The target was a PAS domain-containing protein from Methanosarcina siciliae, and the sequence used may represent a single domain of it. The site lay across several β-strands and their neighbouring loops, together with a helix near the N-terminus.

Target sequence: MVDYTQLFNNDYAVMLLIDPESLYIINANNAASNYYGWSCEELRQKKISQIDILSEIKMKAKLSEAKKGIKHHFTFKHQLRNHEIHDVEICAIPINTEEKTLLCFIVRDITETKKVEEESLLIDEYAEKDLVCI

The starting design was a 91-residue minibinder: ELEELFELFLDFVEDYENFDDDDKEFLVELIELLFDELEYDIDNDIFDDEIIFYILVTVLIHINKILDKEERDRMERRIFRLIFEFAKLIR

Computed backbone of the complex, before any changes:
């Protein structure tokens, strides 16, 4: 079995370990602490539903799908410590322990990417119309 | 071969602090080859799911560490798609 501890303990990829039943953040790496604005200790005292704008019921349902292997990719809105709401892309990977199955979240902030893509699509539409008229 | 490409990737990125623009361009080409091989092996279920996950996350870490914003955003989109496809195989 691969030792995920070394992969998890990095400063570059935002990673959280979530209990899909309680919604508590079981662990968070330094990249997550830097991204969300709370210390790892503070994050471990929070539920992921306190960061996400979805209701606990909807969040629990989505994480149940990930635990069962039905769906692993999600787009959520997360509120950071500074109260900013960011769009995030999440891959939820099931991690089996002796006691239960947890979820490892790999988090990518897509807020700026979505803004650039929206602007780029709008520019491309105008450029295509101009090219056709020429 | 995926294993040989990954070993080359690991050897190449050891010196990342000294990378110039040409080194970063070569890194992007190397990662594209890794993605092609990963996609093939994922589609054909050739090797251990834990090894694929290890490779995908390791590449993601180095993309975030080394590449400039434009290349990072493009490569991140592709690697997240691959992680997503890999995640479908985990039961």

The binder met the target through its third and fourth helices. Helix 3 lay against the target's N-terminal region, including Leu7 and Tyr12, while helix 4 crossed the strands from target Arg108 past Cys91 to His72. All structures and outcomes described here were computed from models of the interface, and none was measured.

The first step made the replacement Phe84Met in binder helix 4, where the phenylalanine had rested against target His73. The variant outperformed the starting design in silico by a wide margin and was carried forward. Met84 kept the contact with His73 and also reached target Cys91, while binder Asn64 gained a hydrogen bond to the backbone of target Tyr12. A flexible aliphatic chain probably fitted the strand surface better than a rigid ring, which may have let helix 3 settle as well.

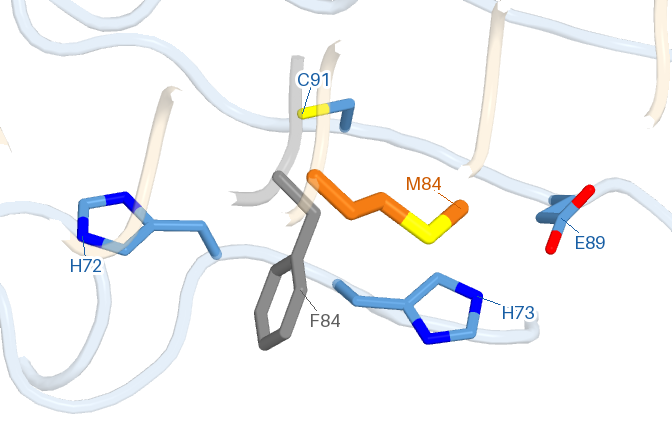
Phe84Met is shown with the old side chain in gray, the new one in orange, and target His72, His73, Glu89 and Cys91 in blue. Throughout, dashed lines are the polar contacts of just the one model drawn; some don't hold up in repeat predictions, and the text doesn't count them.

The second step combined Glu76Met/Ile83Glu in helix 4. Glu76 had formed a salt bridge with target Arg108, and Ile83 had touched target Cys91 and Ile106. Predicted binding was greatly reduced, and the pair was discarded. The binder could no longer be placed with confidence. Removing an ion pair and putting a carboxylate on a nonpolar patch were both plausible causes, but their effects could not be separated.

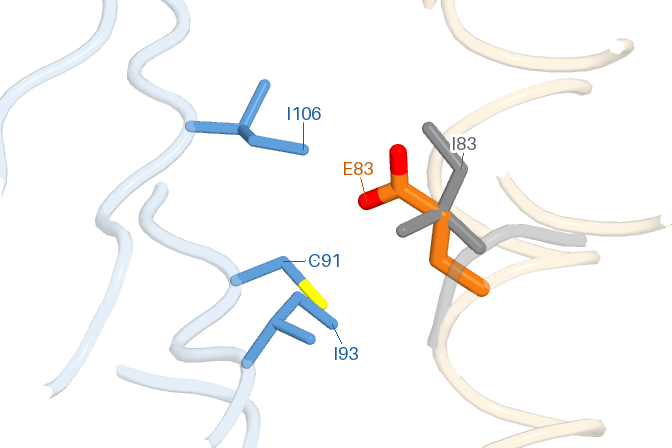
Ile83Glu is laid onto the earlier design's pose, beside target Cys91, Ile93 and Ile106.

Arg77Leu replaced a binder arginine that lay against target Arg108, close to its like charge. This variant badly underperformed the best design so far in silico. No reliable binding arrangement emerged, so removing the apparent repulsion was evidently not enough. A nonpolar side chain may have been a poor neighbour for the target's charged guanidinium group.

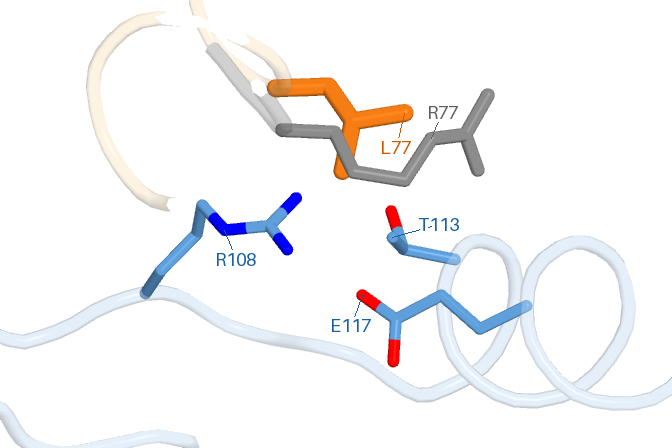
Arg77Leu is shown with target Arg108, Thr113 and Glu117.

In Arg81Val/Ala87Arg, the first binder residue had no consistent partner on the target, whereas Ala87 sat against target His72 and made a backbone hydrogen bond with it. The result was a large predicted loss. The model of the complex was too uncertain to show contacts. A long, charged chain in place of alanine may have crowded His72, although valine, which favours helices less than arginine does, could also have contributed.

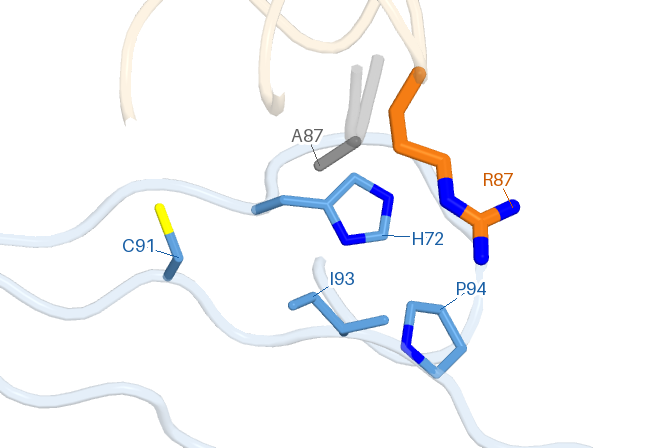
Ala87Arg appears with target His72, Cys91, Ile93 and Pro94.

Glu39Phe/Arg77Lys altered a helix 2 residue with no lasting target contact, along with the binder arginine beside target Arg108. The pair was predicted to destabilize the complex severely, and the binder's position became uncertain. Lysine preserved the like charge but lacked the flat guanidinium group that can stack on another arginine, which offered one explanation. An effect of Phe39 on the binder's own fold could not be excluded.

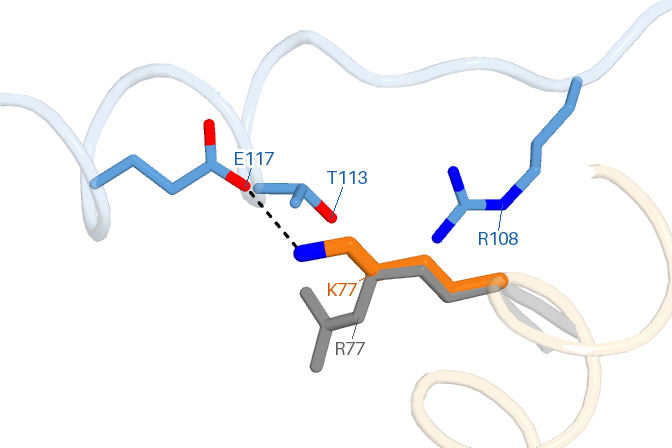
Arg77Lys is drawn with target Arg108, Thr113 and Glu117.

The next step, Asp73Asn, exchanged an acid for its amide at a helix 4 position that only grazed target Arg108. Predicted binding fell sharply, and the aspartate was retained. Asn73 made the same marginal contact, but binder Arg77 no longer rested on Arg108. Because the two side chains are almost the same shape, the result suggested that negative charge near Arg108 mattered even without a direct salt bridge.

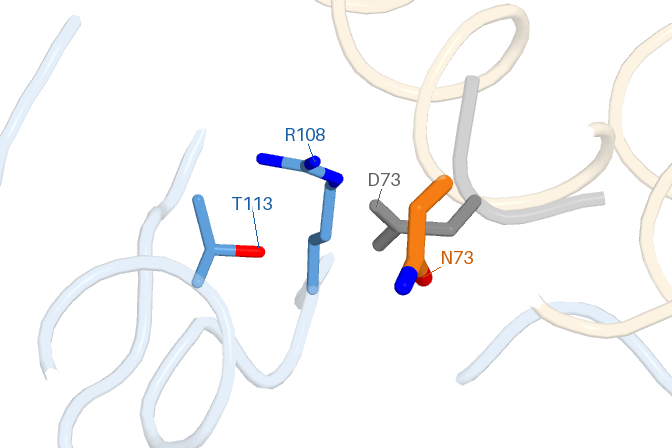
Asp73Asn is shown near target Arg108 and Thr113.

Lys65Arg/Phe80Ser involved both interface helices. Binder Lys65 had touched target Tyr12, and Phe80 had spread across target Glu89, Cys91, Ile106, Val107 and Arg108. A heavy predicted loss followed, with no dependable model of the bound state. Serine could hardly cover the surface that the ring had occupied, making it the likelier cause, though this step did not isolate it.

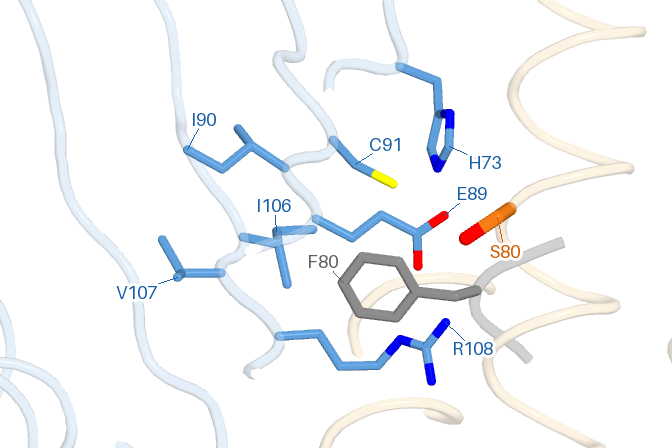
Phe80Ser is shown among target residues including Glu89, Cys91, Ile106, Val107 and Arg108.

Phe53Trp/Lys69Arg kept the chemical class of both binder residues. Phe53, in helix 3, had nestled among target Tyr4, Leu7, Ile93 and Ile106, while Lys69 had formed a salt bridge with target Glu112. The variant strongly underperformed in silico and could not be positioned reliably. Since arginine can still pair with glutamate, the more plausible difficulty was an indole too large for the space between the target's helix and strands.

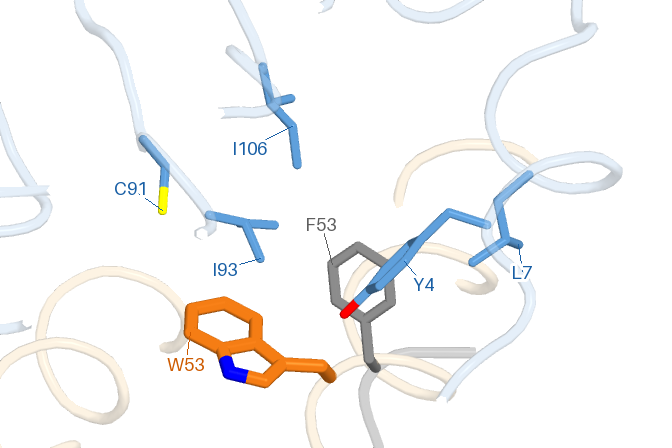
Phe53Trp appears with target Tyr4, Leu7, Cys91, Ile93 and Ile106.

Phe53Tyr/Val57Trp changed the same binder phenylalanine and the valine one turn along the helix, both of which had touched target Leu7. Predicted binding was much reduced, leaving the Phe84Met variant as the best design so far. No trustworthy contacts could be read. Burial of the tyrosine hydroxyl or the bulk of tryptophan may have disrupted a closely fitted hydrophobic cluster.

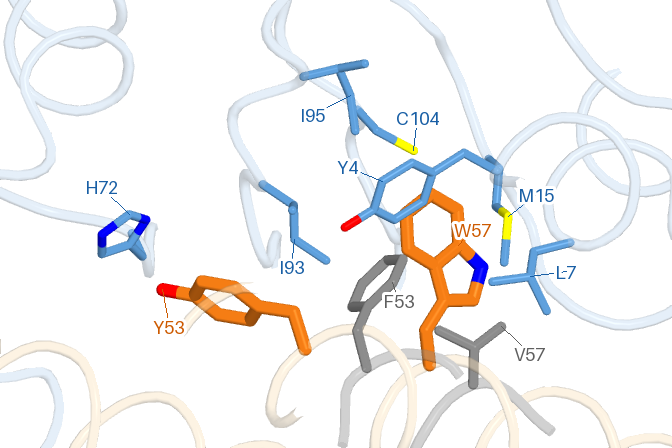
Phe53Tyr/Val57Trp is shown with target residues including Tyr4, Leu7, Met15 and Ile93.

In Ile61Leu/Glu76Ser, the binder isoleucine had lain against target loop residues Asn10 and Tyr12, and the glutamate had paired with target Arg108. Together the replacements were predicted to destabilize the complex greatly. The binding geometry was unresolved, so the loss could have reflected altered branching against the loop, removal of an acid near Arg108, or the weak helix preference of serine.

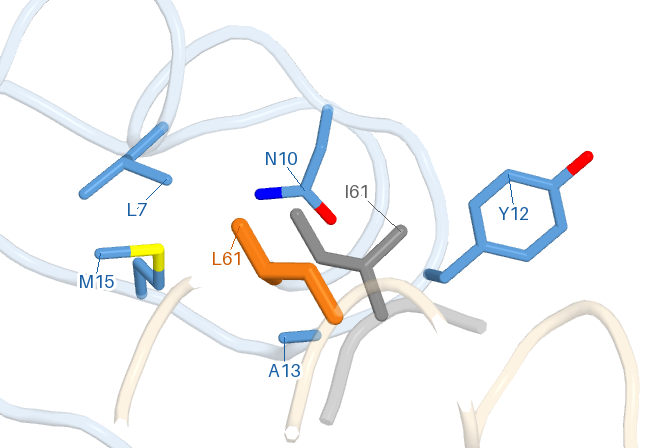
Ile61Leu is drawn beside target Leu7, Asn10, Tyr12, Ala13 and Met15.

Asp73Glu/Ile83Phe lengthened the binder acid at the fringe of target Arg108 and enlarged the residue that had touched target Cys91 and Ile106. Predicted binding improved, and this variant, which still carried Met84, became the best design so far. Phe83 kept both contacts and added target Ile93, and binder Phe80 now reached target Ile90. Glu73 lightly brushed target Arg108, Glu112 and Thr113. Fuller coverage of the nonpolar strand surface, with the charge at position 73 preserved, was a reasonable explanation, although neither replacement was tested alone.

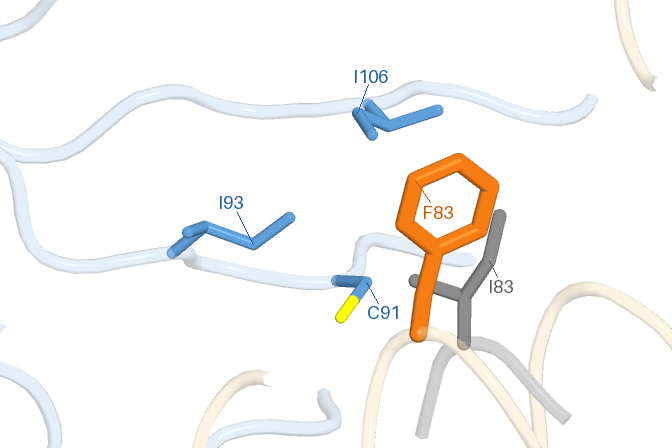
Ile83Phe is shown with target Cys91, Ile93 and Ile106.

Tyr54Phe/Leu60Thr was then made in binder helix 3, where Tyr54 had contacted target Val2 and Leu7, and Leu60 had contacted target Ala13. The predicted loss was large, and the binder found no well-defined place on the target. Threonine, being shorter, polar and β-branched, may have weakened both the packing and the helix, but the missing tyrosine hydroxyl might also have mattered.

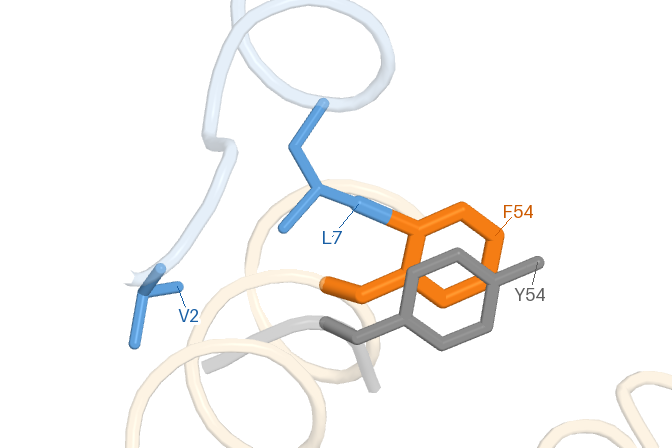
Tyr54Phe appears beside target Val2 and Leu7.

Arg77Asp/Met84Leu reversed the binder charge next to target Arg108 and replaced the methionine, which by then touched only target His73. The pair outperformed the best design so far in silico, and both replacements were kept. Asp77 formed a salt bridge with Arg108, while binder Glu76 lost its own. Leu84 contacted target His72, His73 and Cys91. The gain may have come from turning a repulsion into an attraction, from a snugger aliphatic fit beside the histidines, or from both.

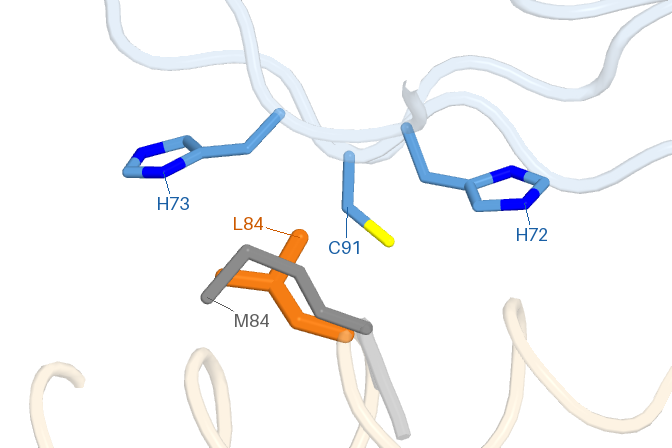
Met84Leu is shown with target His72, His73 and Cys91.

The single replacement Phe80Leu altered the binder residue lying across target Glu89, Ile90, Cys91 and Arg108. It greatly reduced predicted binding and was not kept. The complex could not be modelled with any certainty. Taken with the earlier serine variant, this suggested that hydrophobicity alone was insufficient and that the position needed the breadth of an aromatic ring to span neighbouring strands.

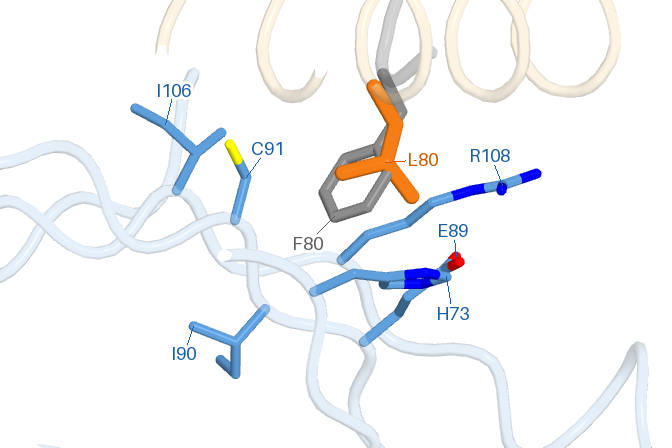
Phe80Leu is laid onto the earlier design's pose, with target His73, Glu89, Ile90, Cys91, Ile106 and Arg108.

Asp23Glu/Glu71Asp exchanged one acid for another in binder helices 2 and 4, at positions without regular target contact. Predicted binding was essentially unchanged, and the best design so far stood. Neither new residue engaged the target, consistent with little effect from replacements that preserved charge outside the interface.

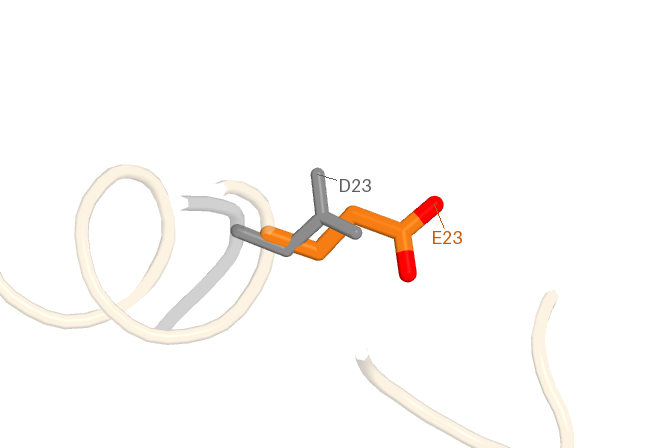
Asp23Glu is shown with no target residue near enough to be drawn.

Glu76Lys/Asp77Trp replaced two adjacent binder acids, the first now only skirting target Arg108 and the second forming the salt bridge with it. The variant underperformed severely in silico and yielded no credible bound structure. Losing the ion pair, adding a positive charge and introducing a bulky ring could each have disfavoured the approach to Arg108.

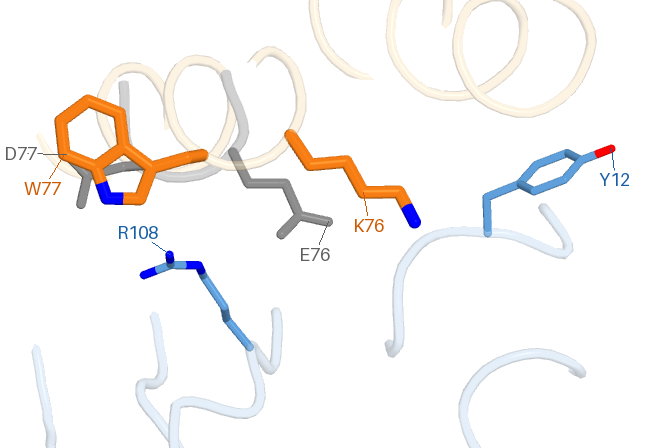
Glu76Lys/Asp77Trp is drawn with target Tyr12 and Arg108.

Ala87Thr added a hydroxyl and a methyl group to the binder residue resting on target His72. It was predicted to destabilize the complex substantially, and alanine was retained. Thr87 still touched His72, but binder Leu84 lost that contact, Phe80 lost target Ile90, and Asp77 no longer packed against target Arg108, although binder Glu76 regained its salt bridge. These scattered changes suggested that a larger, branched side chain had shifted helix 4 as a whole.

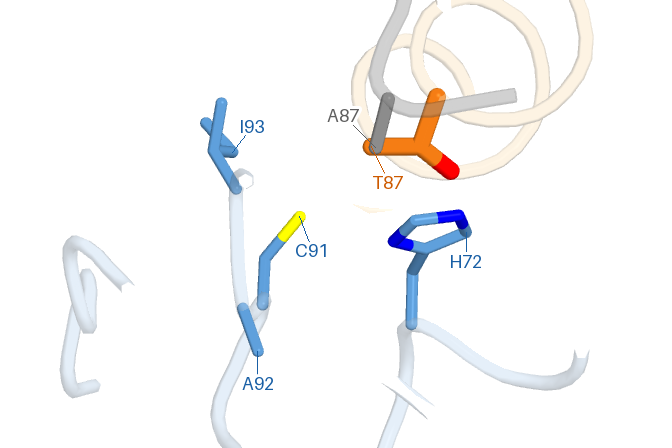
Ala87Thr is shown with target His72, Cys91, Ala92 and Ile93.

The best design overall arose in the thirteenth step and differed from the start by Asp73Glu/Arg77Asp/Ile83Phe/Phe84Leu, all in helix 4. It far outperformed the starting design in silico, and its interface was predicted with confidence.

Final sequence: ELEELFELFLDFVEDYENFDDDDKEFLVELIELLFDELEYDIDNDIFDDEIIFYILVTVLIHINKILDKEERERMEDRIFRLFLEFAKLIR

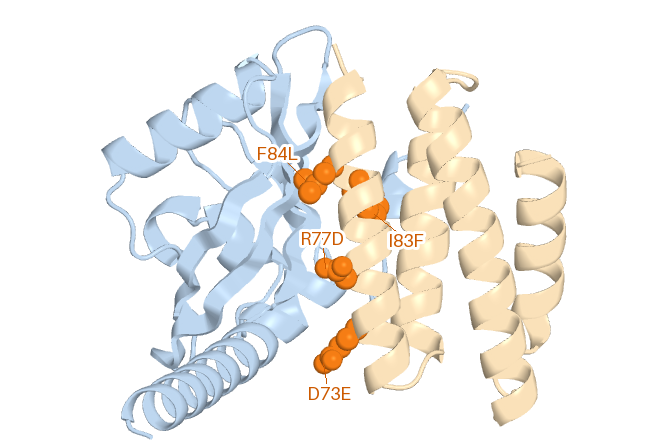
The whole final complex is shown with the target in pale blue, the binder in pale orange and the side chains that differ from the start as orange spheres.

The predictions favoured a binder that covered the target's strands around Cys91 with well-fitted hydrophobic side chains: phenylalanine at binder positions 80 and 83, leucine or methionine at 84, and a small alanine at 87 against target His72. Near target Arg108 they favoured acids, with aspartate or glutamate at binder position 73, aspartate at 77 and glutamate retained at 76. On helix 3, the original Phe53, Tyr54 and Val57 surrounded target Leu7, while Leu60, Ile61, Asn64 and Lys65 held the target loop around Tyr12. The evidence was firmest for positions 73, 80, 84 and 87, because Asp77, Phe83 and every change to position 76 or helix 3 were examined only in pairs. The predictions argued against shrinking the ring at 80, enlarging 87, neutralizing 73 or placing leucine at 77 and, less directly, against charge at 83 or added bulk at 53 and 57.